User: How can a small helical binder hold on to a site where an acid-rich helix lies beside loops bearing nonpolar side chains and exposed backbone? The target is head decoration protein, and the binder is a 72-residue minibinder.

Target: MTYVEELQGVHYDELIGGTAVTPIIKNVTLSGVTKDTDLARGTLLALAPTTGKYSVLVKPTGTANDTMIAKAVLAKAVHQDGSGDLVVPVYIAGMFNREKLIVPAEDTVEVHEEELRDVGIYLTSVKA

Starting binder: SLSSAEVFAKLEELMQEYRREFEAFIADAKRRFAEAQRSGRSLEELQAEVIAELAQLKQRYLPKIKAIRAMQ

In silico complex, binder last:
């Protein structure tokens, strides 16, 4: 995947919201995705520091859970055919349009904006 | 009911408040981790406490965001 292909994806789907902060992509281990799950480009992901594996963000519930803290953005749609870990490309830095980010049901992008800013992920808006 | 522009303005005000609380929270957590390292306190226990406090902060703002959006 080239940098030009990532920019074309931004233009087409409007996930990347700017280039003032260069998007940084890396391949990571994504765990906990059950069989026949589809995850879209723009899905927010959490990171388990003890295992170094990523997982799909879980909404805040008021109890301690590392999976409620957003750390990355899924760069490419993925389908889980099995039950094991996946290797997927994710953005760990960049500027992304908040309207194109995907959070769990009953969650909001807004409660994740500051933790994303802390890791170098900045949110912008698609103009109306 | 409020217009889309009025709802957006209220959300921006709320998110500025959240940012101030979040920045204060992070500064406090850093001080607590530094103290825990000097005193030999368990960093794992402190991290669990900090994560739970962050969850509570988010839970305070989640319904406020939903309430503002419901004004439209």
């Amino acid at each position: 995947m080239t940098y030009v292909e990532e920019l074309q994806g931004v233009h087409y789907d409007e996930l990347i919201g700017g280039t003032a902060v260069t998007p940084i992509i890396k391949n990571v281990t994504l765990s906990g995705v059950t069989k026949d799950t589809d995850l879209a480009r723009g899905t927010l992901l959490a990171l388990a520091p003890t295992t170094g594996k990523y997982s799909v963000l879980v909404k805040p519930t008021g109890t301690a859970n590392d999976t409620m803290i957003a750390k990355a953005v899924l760069a490419k749609a993925v389908h889980q055919d099995g039950s094991g870990d996946l290797v997927v490309p994710v953005y760990i830095a960049g500027m992304f349009n908040r309207e194109k980010l995907i959070v769990p049901a009953e969650d909001t992008v807004e409660v994740h904006e500051e933790e994303l800013r802390d890791v170098g992920i900045y949110l912008t808006s698609v103009k109306a | 009911s409020l217009s889309s522009a009025e709802v957006f303005a209220k959300l921006e005000e709320l998110m500025q408040e959240y940012r101030r609380e979040f920045e204060a929270f992070i500064a406090d957590a850093k001080r607590r981790f530094a103290e825990a390292q000097r005193s030999g306190r368990s960093l794992e226990e402190l991290q669990a406490e900090v994560i739970a406090e962050l969850a509570q902060l988010k839970q305070r703002y989640l319904p406020k965001i939903k309430a503002i959006r419901a004004m439209q």

Advisor: Any charged or polar group it covers loses water and needs a partner in return, while nonpolar surfaces have to match in shape. The structures and binding outcomes discussed here are all computed, not measured.

User: What happens with F to Y at position 22, in the binder's first helix?

Advisor: Computed binding goes up sharply, and this variant becomes the working design. F22 rests against the target's E114 and E115. Y22 stays against E114 and hydrogen bonds to target D118, so the hydroxyl probably helps by giving an acidic surface a polar partner while the ring keeps packing.

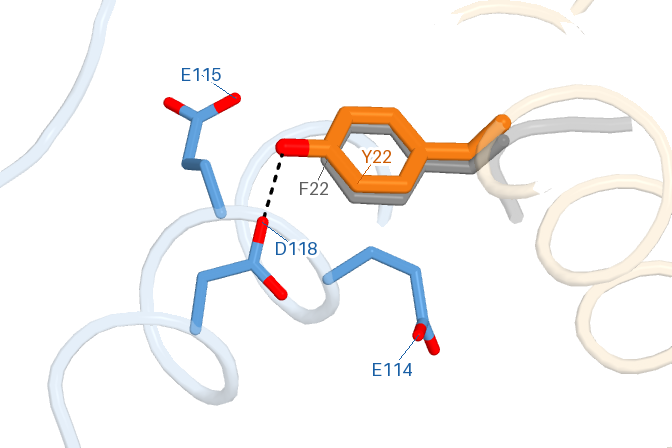
F to Y at position 22 beside target E114, E115 and D118, with the old side chain gray, the new one orange and target residues blue. These views use one predicted model apiece and draw its polar contacts as dashes; the text counts only contacts that most of the models share.

User: What about I to K at position 26 together with I to F at position 51?

Advisor: Computed binding again rises a great deal, and both swaps are carried forward. I26 has no steady partner, whereas K26 forms a salt bridge with target D118. On the second helix, I51 meets the target's A64, N65 and D66, and the larger F51 also reaches nonpolar M68 and I69. Both changes make chemical sense, but this variant cannot divide the credit.

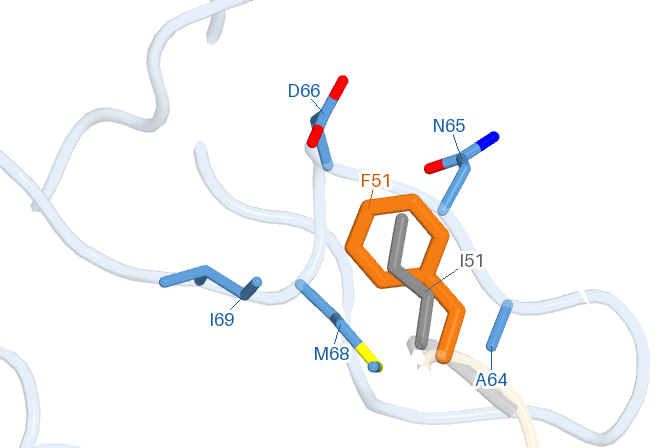
I to F at position 51, with target A64, N65, D66, M68 and I69.

User: And F to M at position 51 with K to F at position 66?

Advisor: Computed binding is about the same, so the working design stays. M51 still reaches the target's M68 and I69, while F66 trades a salt bridge with target E106 for packing against E106 and T108. Each swap may be tolerated, or their effects may cancel.

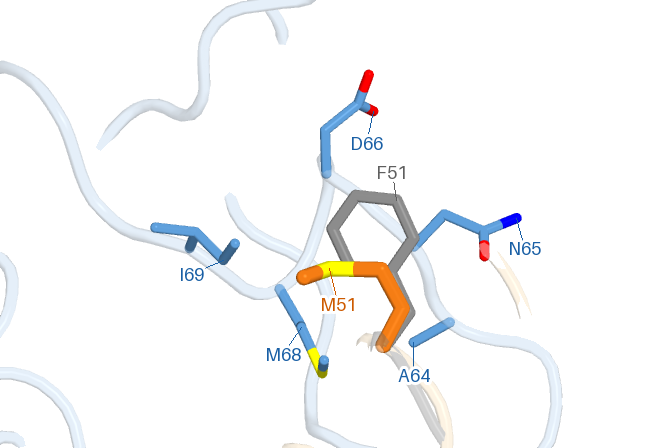
F to M at position 51, near target N65, M68 and I69.

User: How does L to M at position 62 fare?

Advisor: Computed binding hardly moves, and L62 is kept. Leucine touches the target's P60, D107, T108 and V111, while methionine keeps only P60 and V111. Covering those nonpolar residues may be the main job here.

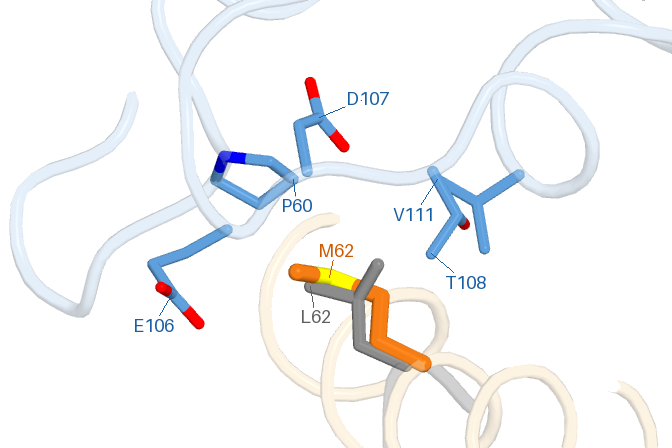
L to M at position 62, among target P60, D107, T108 and V111.

User: What about K to H at position 58 with I to N at position 65?

Advisor: Computed binding falls steeply, and the variant cannot be placed reliably on the target. In the working design, K58 lies against target P60 and V111, hydrogen bonds to the V111 backbone and forms a salt bridge with E115. The binder's I65 rests on target T108 and E110. Histidine is shorter than lysine and mostly neutral, and asparagine offers little nonpolar surface, so either swap could be responsible.

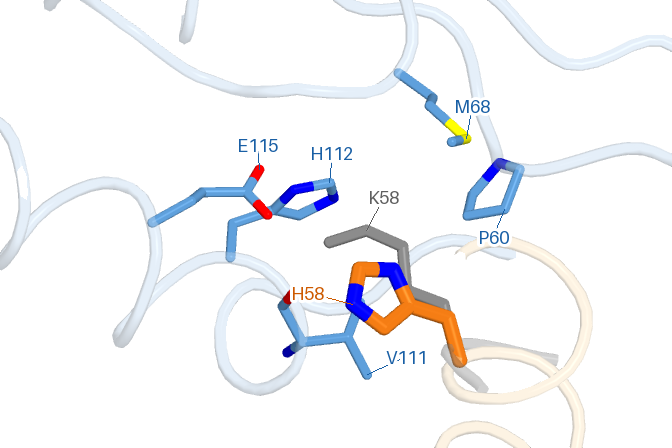
K to H at position 58, overlaid on the working design's pose, with target P60, V111 and E115.

User: What does Y to R at position 18 do?

Advisor: It sends computed binding far down. Y18 packs against the target's V111 and E114 and hydrogen bonds to the V111 backbone. R18 keeps that bond and adds one to the backbone of target E110, but loses E114. The ring's packing seems to be worth more than an extra hydrogen bond or a positive charge.

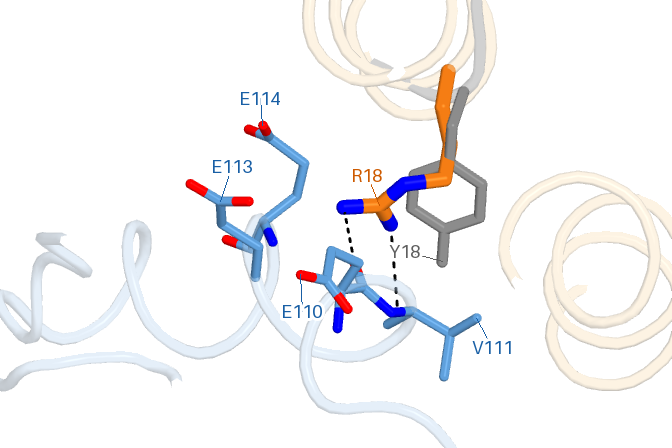
Y to R at position 18, beside target E110, V111 and E114.

User: And K to Q at position 58, on its own?

Advisor: Computed binding drops heavily, with no dependable bound arrangement to inspect. Glutamine can donate hydrogen bonds but cannot form a salt bridge with target E115, which suggests that polarity alone does not replace lysine's charge and reach.

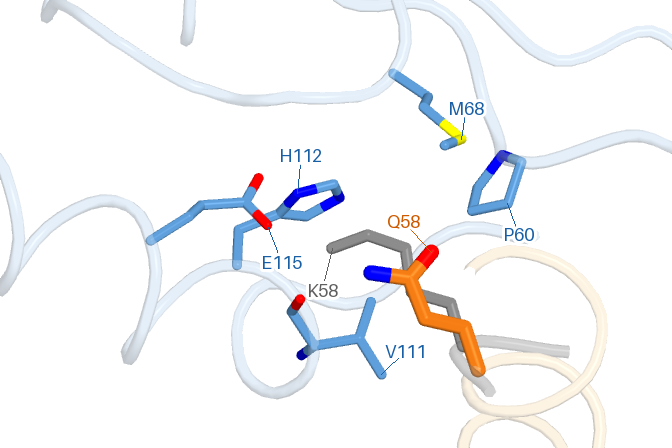
K to Q at position 58, overlaid on the working design's pose, with target P60, V111 and E115.

User: How about F to N at position 51?

Advisor: Computed binding goes down. N51 still touches the target's A64 and D66 but gives up N65, M68 and I69. A small polar side chain probably leaves uncovered the nonpolar patch that the ring shields.

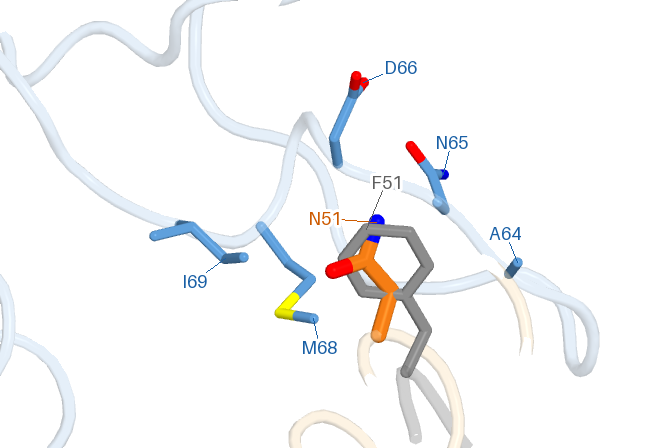
F to N at position 51, with target A64, D66, M68 and I69.

User: What follows from K to M at position 26?

Advisor: Computed binding declines. The salt bridge to target D118 disappears, and M26 finds no lasting contact. Since methionine is also long and flexible, this single swap points to the charge as the useful part of K26.

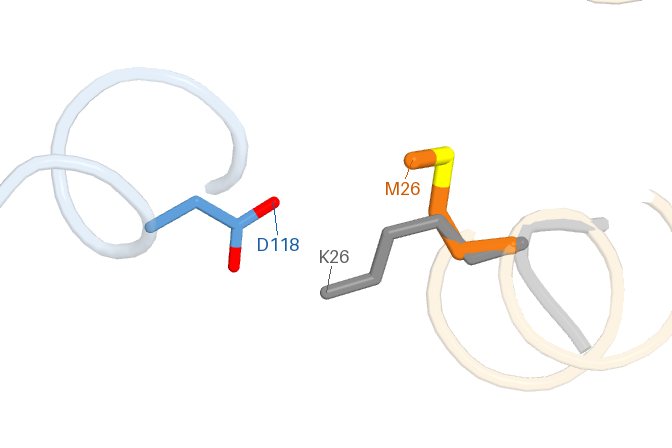
K to M at position 26, with target D118.

User: And A to R at position 55?

Advisor: Computed binding is lower. A55 sits against target M68, and R55 keeps that contact, adds P60 and hydrogen bonds to N65. The contacts do not explain the loss, though confining a long charged side chain against the loop may be costly.

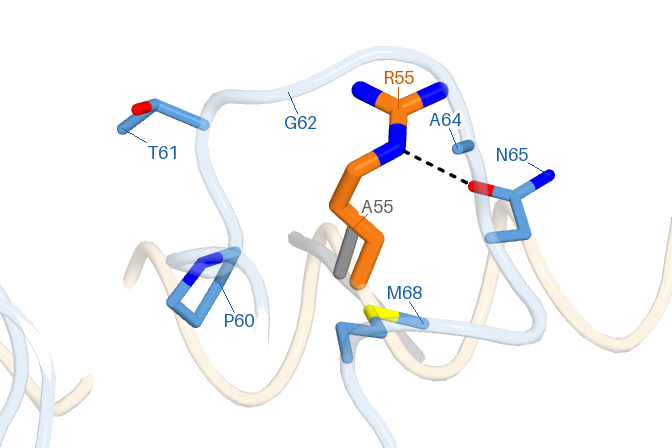
A to R at position 55, near target P60, N65 and M68.

User: What about A to L at position 52 with A to V at position 55?

Advisor: Computed binding goes down a long way. Binder position 52 only grazes the target with either residue. V55 adds contacts with target P60 and T61, but the binder's neighboring L54 loses target M68. Extra bulk may disturb how the helix sits, although neither swap is isolated.

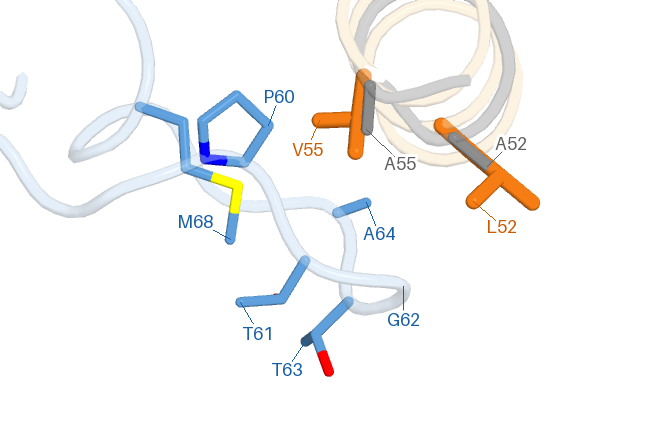
A to V at position 55 and A to L at position 52, with target P60, T61, G62, A64 and M68.

User: What happens with L to A at position 54 and Y to P at position 61?

Advisor: Computed binding plunges, and the prediction settles on no trustworthy complex. Alanine is probably too short to replace L54 against the target's M68 and I69. The binder's Y61 only brushes target V111, but proline there could distort the second helix. Either could account for the result.

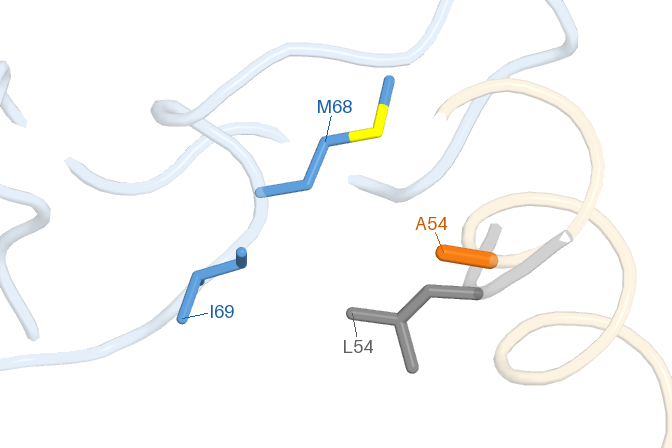
L to A at position 54, with target M68 and I69.

User: And F to N at position 51 combined with I to H at position 65?

Advisor: There is a large fall in computed binding. N51 hydrogen bonds to target D66 but again leaves M68 and I69. H65 keeps isoleucine's neighbors and hydrogen bonds to target E110, while the binder's R69 loses its salt bridge to that residue. The fall exceeds that for N51 alone, suggesting that H65 adds a cost of its own.

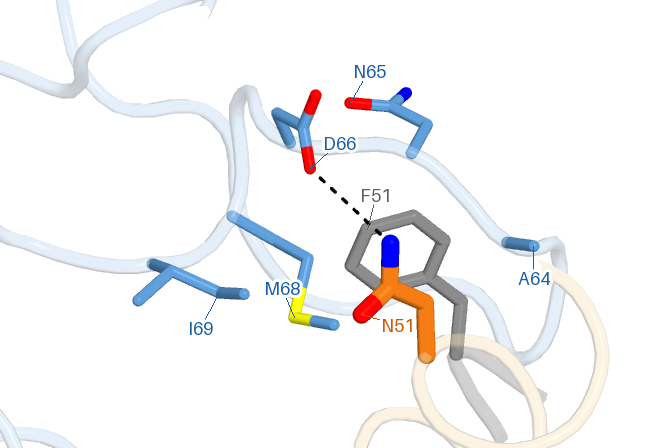
F to N at position 51, beside target A64, D66, M68 and I69.

User: How does K to L at position 58 do?

Advisor: Computed binding is far lower, and the binder's placement becomes uncertain. Leucine could in principle pack against target P60 and V111, but it offers neither the backbone hydrogen bond nor the salt bridge to target E115. Nonpolar bulk appears insufficient here.

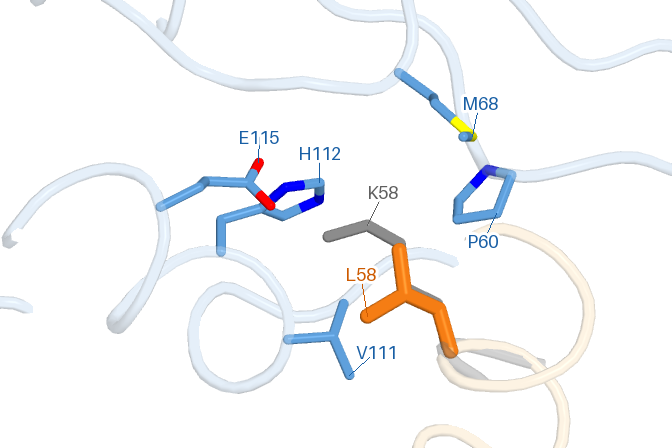
K to L at position 58, overlaid on the working design's pose, with target P60, V111 and E115.

User: What about E to Q at position 23 with L to K at position 54?

Advisor: Computed binding goes down. Q23 removes a negative charge close to the target's E114 and D118, which ought to ease repulsion. However, K54 loses leucine's packing against target M68 and I69 and only skims I69 and E115. That loss plausibly outweighs any relief, though the separate effects are unknown.

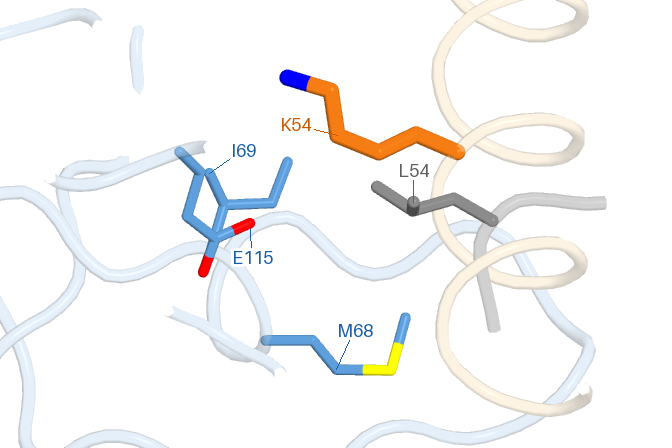
L to K at position 54, with target M68, I69 and E115.

User: And R to D at position 19 with Q to N at position 59?

Advisor: Computed binding drops sharply. R19 forms a salt bridge with target E114, whereas D19 puts a like charge beside it. Q59 hydrogen bonds to the backbone of target P60, and the shorter N59 touches P60 without that bond. Both losses could contribute.

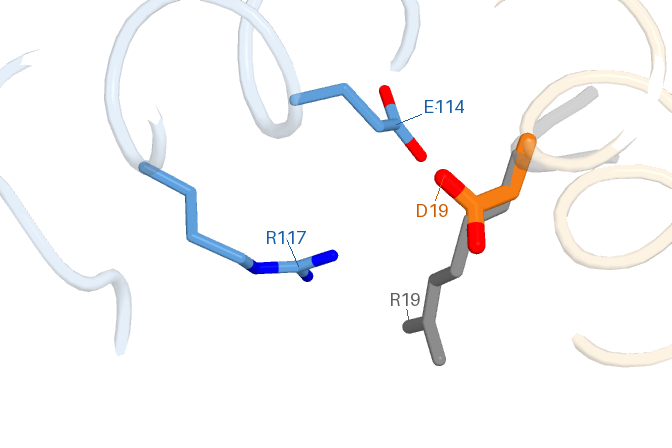
R to D at position 19, with target E114 and R117.

User: What does F to E at position 8 with M to R at position 15 give?

Advisor: Computed binding goes up, and both swaps enter the working design. M15 simply rests on target E110, while R15 forms salt bridges with E110 and E113, despite lying near the target's positive R98. Binder position 8 has no steady target contact before or after. R15 is therefore the likelier cause, but no variant separates the two.

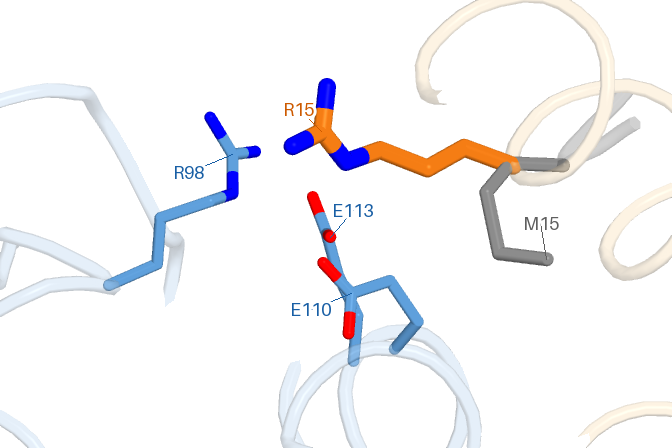
M to R at position 15, with target R98, E110 and E113.

User: Which design ranks highest overall?

Advisor: That variant does, with predicted binding far above the start and a confidently modelled interface. It differs from the start by carrying E8, R15, Y22, K26 and F51.

Its sequence: SLSSAEVEAKLEELRQEYRREYEAFKADAKRRFAEAQRSGRSLEELQAEVFAELAQLKQRYLPKIKAIRAMQ

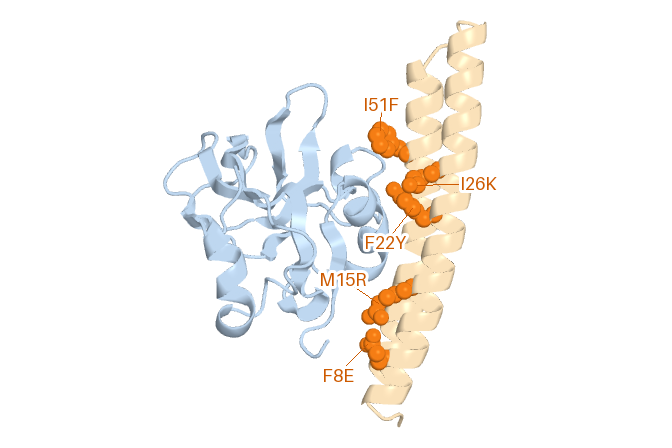
The whole final complex, with the target pale blue, the binder pale orange and side chains that differ from the start as orange spheres.

User: So what does this target want from a binder?

Advisor: On the binder's first helix, the predictions favor positive charges and hydrogen bond donors that reach particular target acids: R15 at E110 and E113, R19 at E114, and Y22 and K26 at D118. The support for the two arginines comes from paired swaps. Charge is not favored everywhere, since binder position 18 does much better with tyrosine than with arginine.

On the second helix, they favor lysine at 58, linking the target's V111 backbone and E115, and every variant replacing it fares far worse. They also favor a large nonpolar side chain at 51 over target M68 and I69, and leucine or methionine at 62. Paired swaps suggest keeping the binder's L54 and I65 for packing and Q59 for its bond to the target backbone.

The predictions argue against bulk at binder position 55, an acid at 19, proline within the second helix, and polar residues at the packing positions, though several of these warnings rest on combined swaps. On this surface, added hydrogen bonds do not appear to repay lost packing.